User: The target is the acetolactate synthase small subunit from unclassified Gemmatimonadota: MSGDGATMAQALSLLLDRELLALNRAVGELRRRNLPIESLAVGPGDAPGQARLTVIVNTDDATAEMTMRKLHKLSGVQSATRFPVRDGVARELALVKVRVPPERHAELLDVCDMFKATVVAEPPEQAIVQLAGTGAFVLAFVRALERFGILEMTRSGAVALPCLPAE

The starting antibody Fv, with heavy (HC) and light (LC) chains each numbered sequentially, is: VH: QVQLLESGAELARPGASVKLSCKASGYTFTDRATQWVRQRPGQGLEWIGAIDASSGLARYSQKFKGKATLTADTSSSTASMQLSSLASEDSAVYYCARGTVSMAYWGQGTSVTVSS VL: DIQMTQSPSSLSASLGGKVTITCKANQDIKDFLAWYQHKPGKGPRLLIYYAVFLASGISSRFSGSGSGRDYSFSISNLEPEDAATYYCLQNEDQTQTFGGGTKLEIK

The predicted pose of the binder on its target:
């Protein structure tokens, strides 16, 4: 059973009541455990009145399982699941604003083509580009854009789904 | 579908000039640079230069400054390379490619033979 | 212009085997390195971009690695159609530079 006991990226996926107190309880439990959180993302859940919190943490299977069980017991948590990220899919959205003088616009579009990114806005001598991908792919894209000068960037944090049934 | 159609083979005498063309389709020509690469017989690939059709600005490898002149005609979506003062070492296959940072789409190549 | 040193210049390997080709730049090229396959009578084919990422439609038998000045390219489970010449290309600055190429023969 390779990977047992080893630290790896773990996804914790919670369906919560759509209210701030439920989110606060979930984040509070994560804070109390002082887990090395890589990202937190919250959005609508599967049904009206639900929110989904996706947490990526770097920890071993046993700690992830224990944390998931504690989160599942919190008031306002409708379900909680856990899976290693390698057993599923995790993706995030990034928006990056870069300096692009007119003579470099074609170069920017080439970088975007290379990463399958999209230009979504073009302020004067600037561009805002978007990319969806893994954290590593997003980081590579950001590094590739450094040749233009990055003015600002925002990343959503990852959402994740298992490829196999969750434990 | 991105396609680059290069002009036909050229036979030239030393000292002459030749103009090679590369007609682009399947994308907005002014949104991407066109690059030029050559391969002499038995040799590796050499980057010649690139042209941005929207600005008309070209960049050249140091080796090809004065040898190659790149132009672009936006009305016909055609990039062109003029090779001047041809010598036997300019006999090669010349490729055009789309891109500034990487060349994912290539033409089939144009053979240029320089002989007396 | 940035200089690229590619090795080996030629290579012979058996079907099903694995080969590794290296490129070294004379300065940091910040992962702006691509790998191309070139067969006679065809235009070059992009395999790997930004040092490590597979181009669209390229088999995972191809892989890239490295950083800074030192980069590697590998082909696993060699097939007859892998016989070709392979080139690295740096594209970090406004000029670009190919490595000298590696001719791969399959025996």
């Amino acid at each position: 059973m390779s990977g047992d006991g080893a630290t790896m990226a773990q996804a914790l996926s919670l369906l919560l009541d759509r209210e701030l107190l439920a989110l606060n309880r979930a984040v509070g439990e994560l804070r109390r455990r002082n887990l090395p959180i890589e990202s937190l993302a919250v959005g609508p859940g599967d049904a009206p009145g639900q929110a989904r919190l996706t947490v990526i943490v770097n920890t071993d299977d046993a700690t992830a399982e224990m944390t998931m069980r504690k989160l599942h017991k919190l008031s306002g948590v409708q379900s909680a699941t856990r899976f290693p990220v390698r057993d599923g899919v995790a993706r995030e959205l990034a928006l990056v604003k870069v300096r692009v003088p007119p003579e470099r616009h074609a170069e920017l579009l080439d970088v975007c083509d290379m990463f399958k990114a999209t230009v979504v806005a073009e302020p004067p001598e600037q561009a805002i580009v978007q990319l969806a991908g893994t954290g590593a792919f997003v980081l590579a894209f950001v590094r590739a854009l450094e040749r233009f000068g990055i003015l600002e960037m925002t990343r959503s944090g990852a959402v994740a789904l298992p490829c196999l049934p969750a434990e | 579908q991105v396609q680059l159609l290069e002009s036909g083979a050229e036979l030239a005498r030393p000292g002459a000039s030749v103009k090679l063309s590369c007609k682009a389709s399947g994308y907005t020509f002014t949104d991407r640079a066109t690059q030029w690469v050559r391969q002499r017989p038995g040799q590796g690939l050499e980057w010649i230069g690139a042209i941005d059709a929207s600005s008309g600005l070209a960049r050249y490898s140091q080796k090809f400054k004065g040898k190659a002149t790149l132009t672009a005609d936006t009305s016909s979506s055609t990039a062109s390379m003029q090779l001047s003062s041809l010598a036997s070492e300019d006999s090669a296959v010349y490729y055009c490619a789309r891109g500034t940072v990487s060349m994912a789409y290539w033409g089939q190549g144009t053979s240029v033979t320089v002989s007396s | 212009d940035i200089q690229m040193t590619q090795s080996p210049s030629s290579l012979s390997a058996s079907l099903g085997g694995k080969v590794t080709i290296t490129c070294k730049a004379n300065q940091d090229i910040k992962d702006f390195l691509a790998w191309y396959q070139h067969k006679p009578g065809k235009g070059p084919r992009l395999l790997i971009y930004y040092a490590v990422f597979l181009a669209s439609g390229i088999s995972s038998r191809f892989s890239g690695s490295g950083s800074g000045r030192d980069y590697s390219f590998s082909i696993s489970n060699l097939e007859p159609e892998d016989a070709a010449t392979y080139y690295c290309l740096q594209n970090e600055d406004q000029t670009q530079t190919f490595g000298g190429g590696t001719k791969l023969e399959i025996k």

Advisor: All structures and binding outcomes here are computed predictions, not assay measurements.

User: Is binding diminished in the LC S56M variant?

Advisor: Yes, predicted binding is diminished. Ser56 in CDR-L2 only grazes target Lys116. The variant cannot be placed reliably, so contacts leave the decline unexplained.

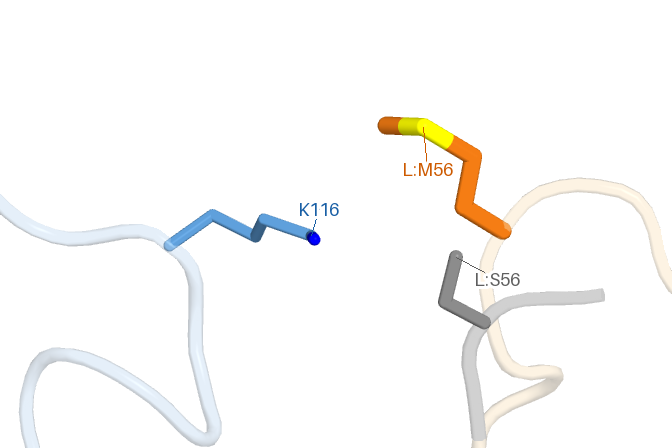
LC S56M near target Lys116, with the old side chain gray, the new one orange and the target blue. Each close-up shows one of several predicted models, with close polar atoms joined by dashes; the text goes by what most predictions agree on, which may be fewer bonds.

User: Is HC S102N deleterious to binding?

Advisor: No, it is predicted to be neutral. In CDR-H3, Ser102 brushes target Met114 and the larger asparagine rests against it, without evident benefit. Serine stays.

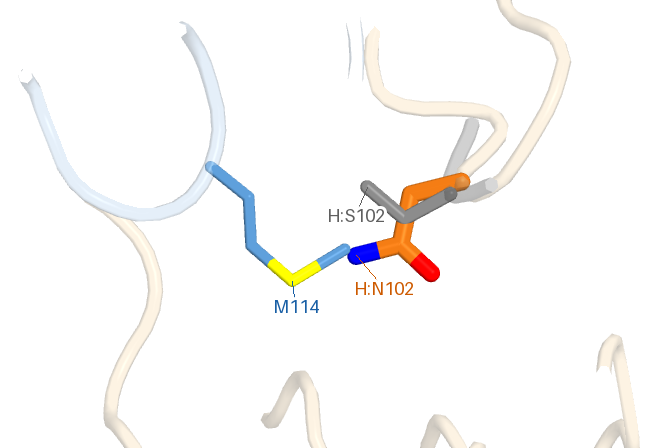
HC S102N beside target Met114.

User: If we introduce HC D31W, should we expect improvement?

Advisor: No, expect a steep decline. Asp31 in CDR-H1 lies against target Leu109, whereas the variant has no dependable pose. The indole may be too bulky here.

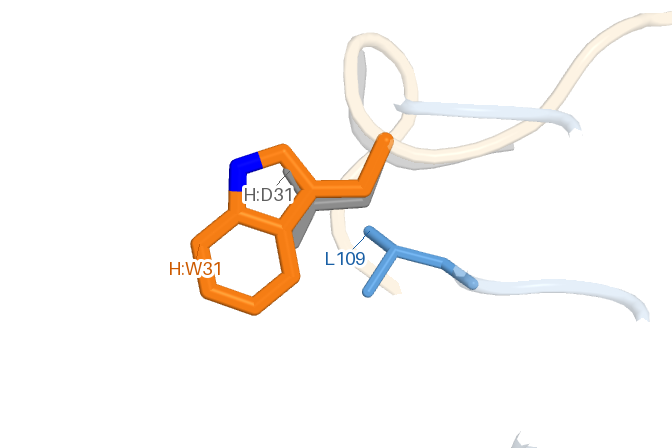
HC D31W beside target Leu109.

User: Is binding diminished with LC S56Q?

Advisor: No, modelled binding is about the same, so serine stays. Glutamine skims target Lys116 just as serine does. Given methionine's result, this peripheral position may prefer polar residues.

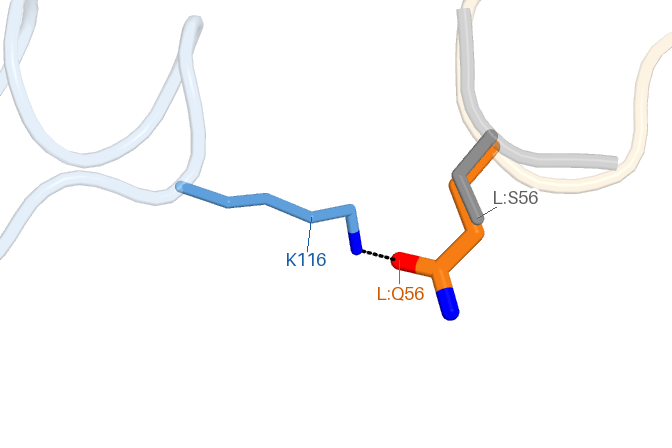
LC S56Q near target Lys116.

User: Is HC R98H + LC Y50S deleterious?

Advisor: Yes, severely so in the prediction. HC Arg98 in CDR-H3 forms a salt bridge with target Asp113, and LC Tyr50 in CDR-L2 covers target Phe115, Ala140 and Ala144. The variant's placement is uncertain, but the shorter replacements probably sacrifice these contacts.

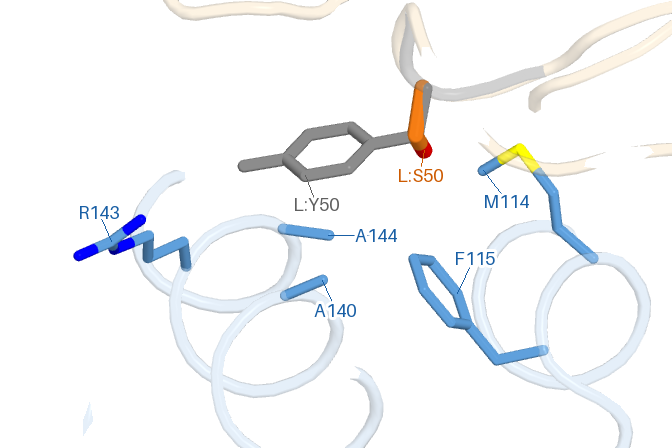
LC Y50S overlaid on the earlier pose, near target Phe115, Ala140 and Ala144.

User: Should HC R98H alone improve the binder?

Advisor: No, expect a decline, again without a reliable pose. Histidine, shorter and mostly uncharged, probably cannot maintain the bridge to target Asp113. The double edit fares worse still, suggesting that losing LC Tyr50 adds its own cost.

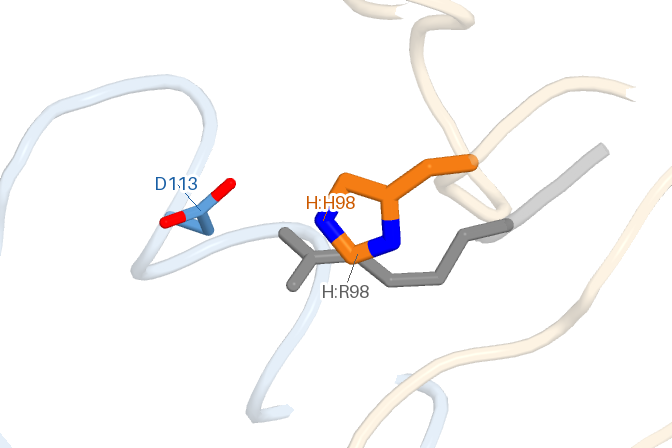
HC R98H beside target Asp113.

User: Is binding diminished in the HC V101F variant?

Advisor: No, predicted binding is enhanced, and this becomes the current lead. Val101 in CDR-H3 contacts target Asp110, Val111 and Met114. Phenylalanine keeps these and also reaches target Glu107 and Arg147, so its ring likely fills space that valine leaves open.

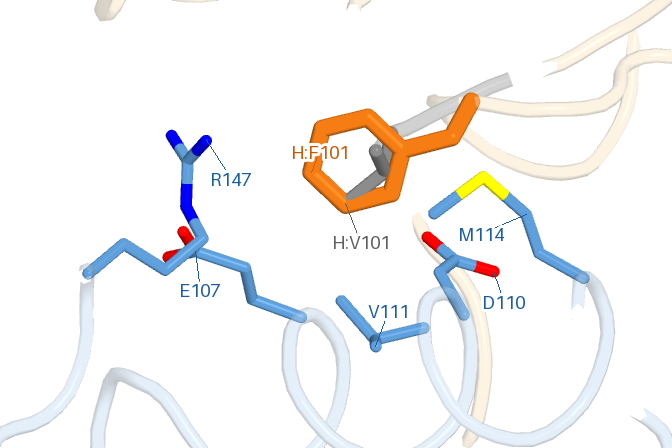
HC V101F among target Glu107, Asp110, Val111, Met114 and Arg147.

User: Is HC D31V + HC L57I deleterious?

Advisor: Yes, the predicted loss is large. HC Val31 meets target Leu109 as aspartate does, while position 57 in CDR-H2 loses a faint contact with target Glu103. Such small changes hardly explain the drop, and neither edit can be singled out.

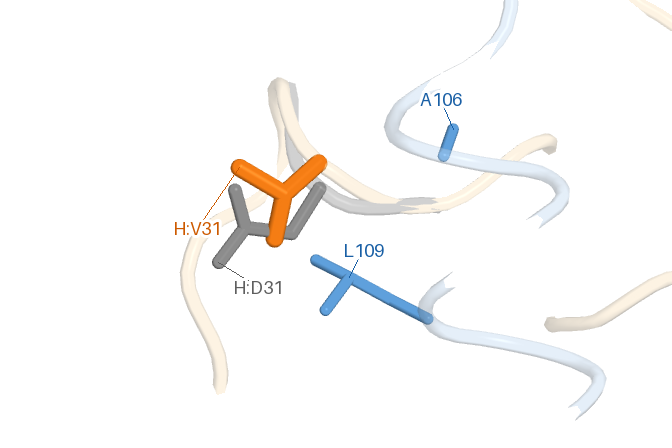
HC D31V near target Ala106 and Leu109.

User: Should we expect improvement from HC D31N?

Advisor: No, expect no meaningful change, so aspartate stays. Asparagine preserves the contact with target Leu109, suggesting that compact, polar character matters more here than negative charge.

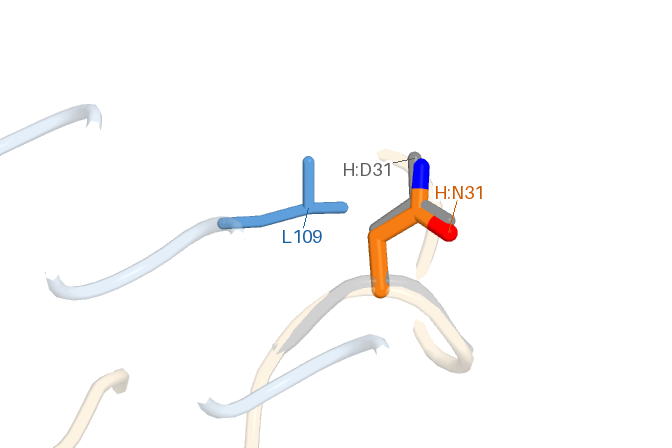
HC D31N beside target Leu109.

User: Is binding diminished with LC D31I?

Advisor: Yes, predicted binding falls sharply. This CDR-L1 aspartate has no consistent target contact, and the variant has no trustworthy pose, so contacts offer no explanation. An effect on loop shape is possible.

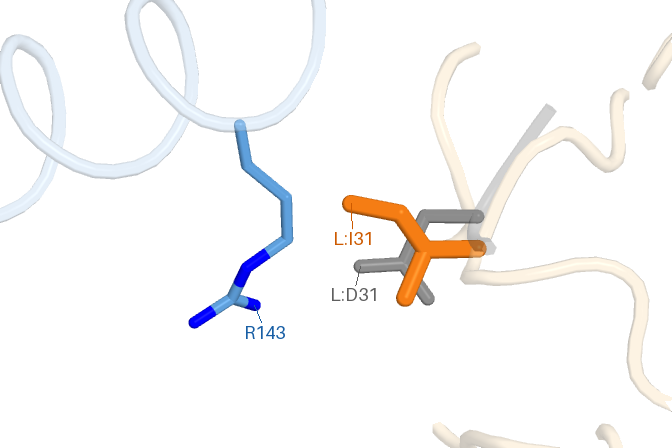
LC D31I with target Arg143.

User: Is HC D52M + LC Y49G deleterious?

Advisor: Yes, it is computed to be deleterious. In CDR-H2, Asp52 grazes target Glu103 and Ala106, while methionine settles against Ala106. LC framework Tyr49 presses on target Met114 and hydrogen-bonds to its backbone, whereas glycine scarcely reaches it. Losing the ring may outweigh the methionine contact, though this step does not separate them.

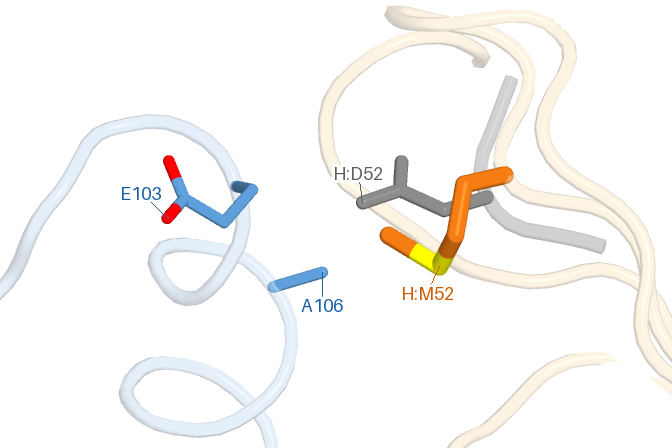
HC D52M near target Glu103 and Ala106.

User: If we introduce HC D52K + LC E92Q, should the binder improve?

Advisor: No, expect little difference, and neither edit is kept. HC Lys52 only brushes target Glu103, forming no salt bridge and leaving Ala106. In CDR-L3, the backbone hydrogen bond from Glu92 to target Arg147 fades to a light touch with glutamine, while LC Tyr49 gains contact with target Phe137. These shifts may offset each other.

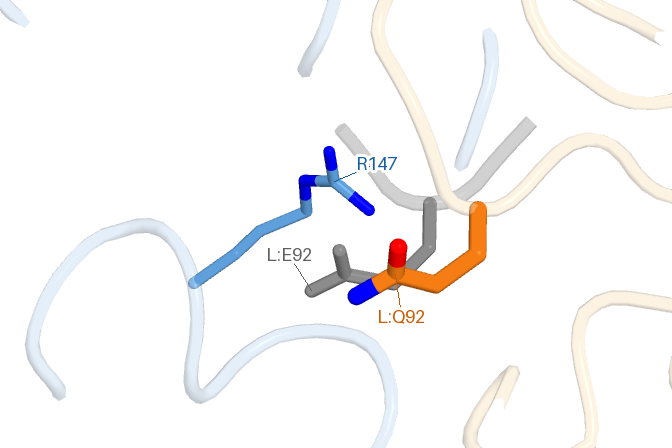
LC E92Q beside target Arg147.

User: Is binding diminished in the LC F32E variant?

Advisor: Yes, predicted binding is greatly diminished. Phe32 in CDR-L1 sits against target Met114, Ala144 and Arg147. Glutamate could in principle pair with that arginine, but no convincing pose emerges. The patch probably needs a broad nonpolar partner.

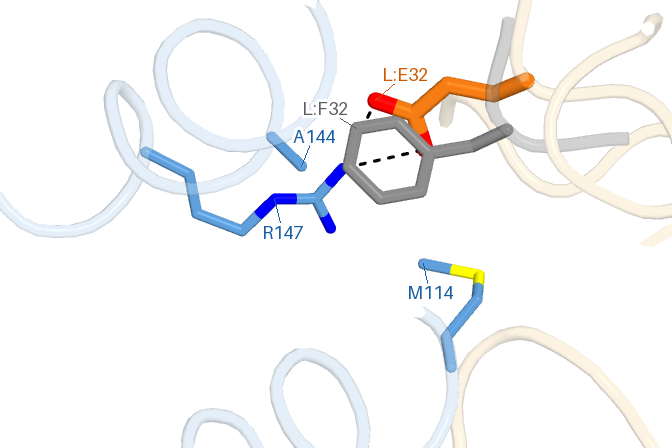
LC F32E near target Met114, Ala144 and Arg147.

User: Is HC T30E + LC F32L deleterious?

Advisor: Yes, it is predicted to be very harmful, leaving the pose uncertain. HC Thr30 in CDR-H1 only skims target Ala106. Leucine keeps LC position 32 hydrophobic but may not replace the flat ring against target Met114, Ala144 and Arg147. The added HC charge could also be responsible.

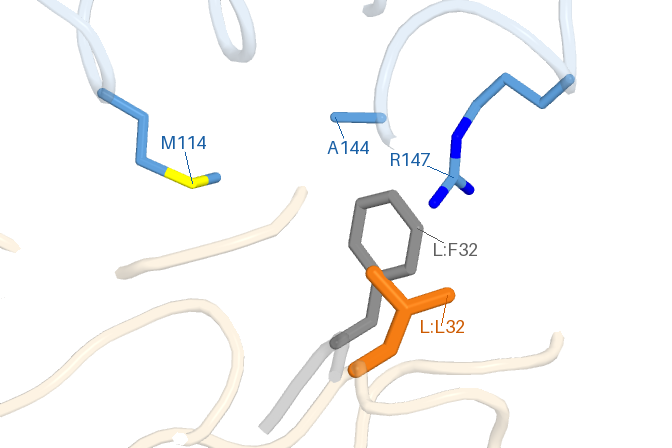
LC F32L near target Met114, Ala144 and Arg147.

User: Should HC R32D + LC Y50R improve the binder?

Advisor: No, expect a major decline, with no reliable placement. HC Arg32 in CDR-H1 contacts target Leu109 and forms salt bridges with Asp110 and Asp113, which would likely repel aspartate. LC Tyr50 covers target Met114, Phe115, Ala140 and Ala144, a nonpolar surface that probably suits arginine poorly. Either edit could dominate.

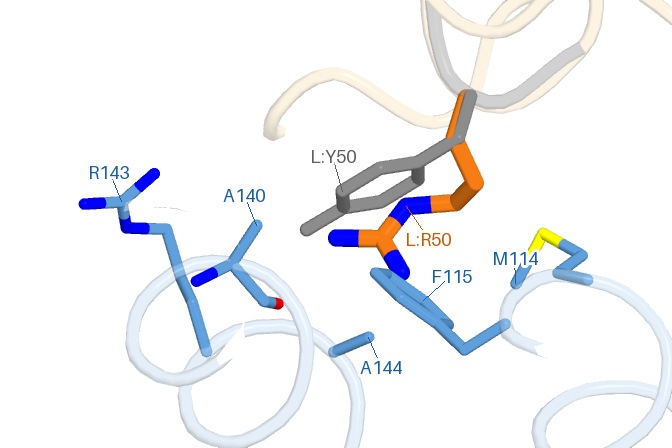
LC Y50R overlaid on the earlier pose, near target Met114, Phe115, Ala140 and Ala144.

User: Is binding diminished with HC A33Y?

Advisor: No, modelled binding is enhanced, and the edit joins the current lead. Ala33 in CDR-H1 hardly reaches target Ala106, whereas tyrosine lies against both Ala106 and Glu107. HC Ser102 also closes onto target Met114. The added packing apparently outweighs a lost salt bridge between HC Arg32 and target Asp110.

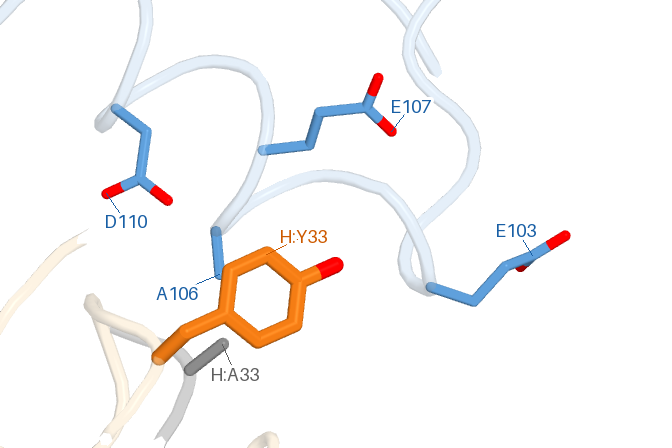
HC A33Y near target Glu103, Ala106, Glu107 and Asp110.

User: Is HC T100K + LC Y49F deleterious?

Advisor: No, it is predicted to be advantageous, and both edits are kept. In CDR-H3, Lys100 retains threonine's backbone hydrogen bond to target Asp110 but loses its side-chain bond and packing. LC Phe49 still rests on target Met114, without tyrosine's hydrogen bond. Elsewhere, HC Phe101 gains a backbone hydrogen bond to target Asp110, and LC Phe32 loses its packing against target Met114. Lysine may complement this acidic helix, but no new salt bridge appears, and neither edit can claim the gain alone.

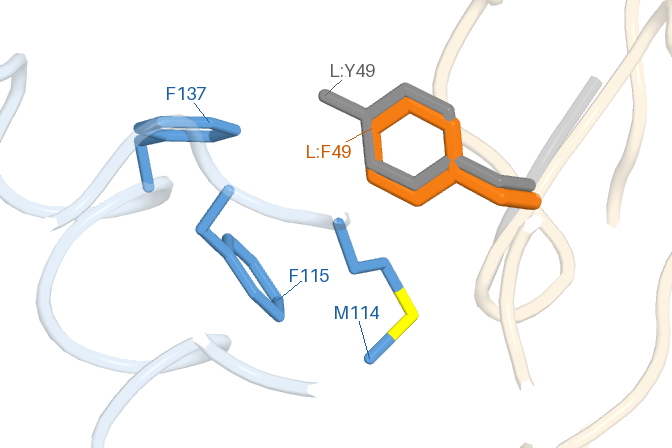
LC Y49F near target Met114, Phe115 and Phe137.

User: Which design is best overall, and what does this target want?

Advisor: The best carries HC A33Y + HC T100K + HC V101F + LC Y49F. It is predicted to bind far better than the start, with a confidently modelled interface: VH: QVQLLESGAELARPGASVKLSCKASGYTFTDRYTQWVRQRPGQGLEWIGAIDASSGLARYSQKFKGKATLTADTSSSTASMQLSSLASEDSAVYYCARGKFSMAYWGQGTSVTVSS VL: DIQMTQSPSSLSASLGGKVTITCKANQDIKDFLAWYQHKPGKGPRLLIFYAVFLASGISSRFSGSGSGRDYSFSISNLEPEDAATYYCLQNEDQTQTFGGGTKLEIK

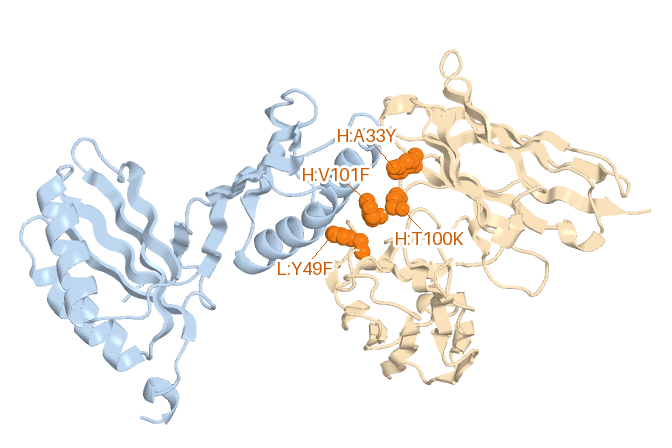
The final complex, with the target pale blue, the binder pale orange and changed side chains as orange spheres.

The predictions favor aromatic packing flanked by positive charge. Along the target's acidic helix, they favor rings at HC Tyr33 and Phe101, the gains traceable to single edits. HC Arg32 and Arg98 pair with target Asp113, while the backbones of HC Lys100 and Phe101 bond to target Asp110. HC position 31, against target Leu109, appears to suit a compact polar residue.

LC Phe32, Phe49, Tyr50 and Phe53 together supply aromatic cover for target Met114, Phe115, Phe137, Ala140 and Ala144, and the LC Glu92 backbone bonds to target Arg147.

The predictions disfavor shrinking or charging the rings at LC positions 32, 49 and 50, or replacing the HC arginines, although much of that evidence comes from paired edits. They also disfavor the hydrophobic replacements tried at HC Asp31, LC Asp31 and LC Ser56, even where target contact is faint or absent.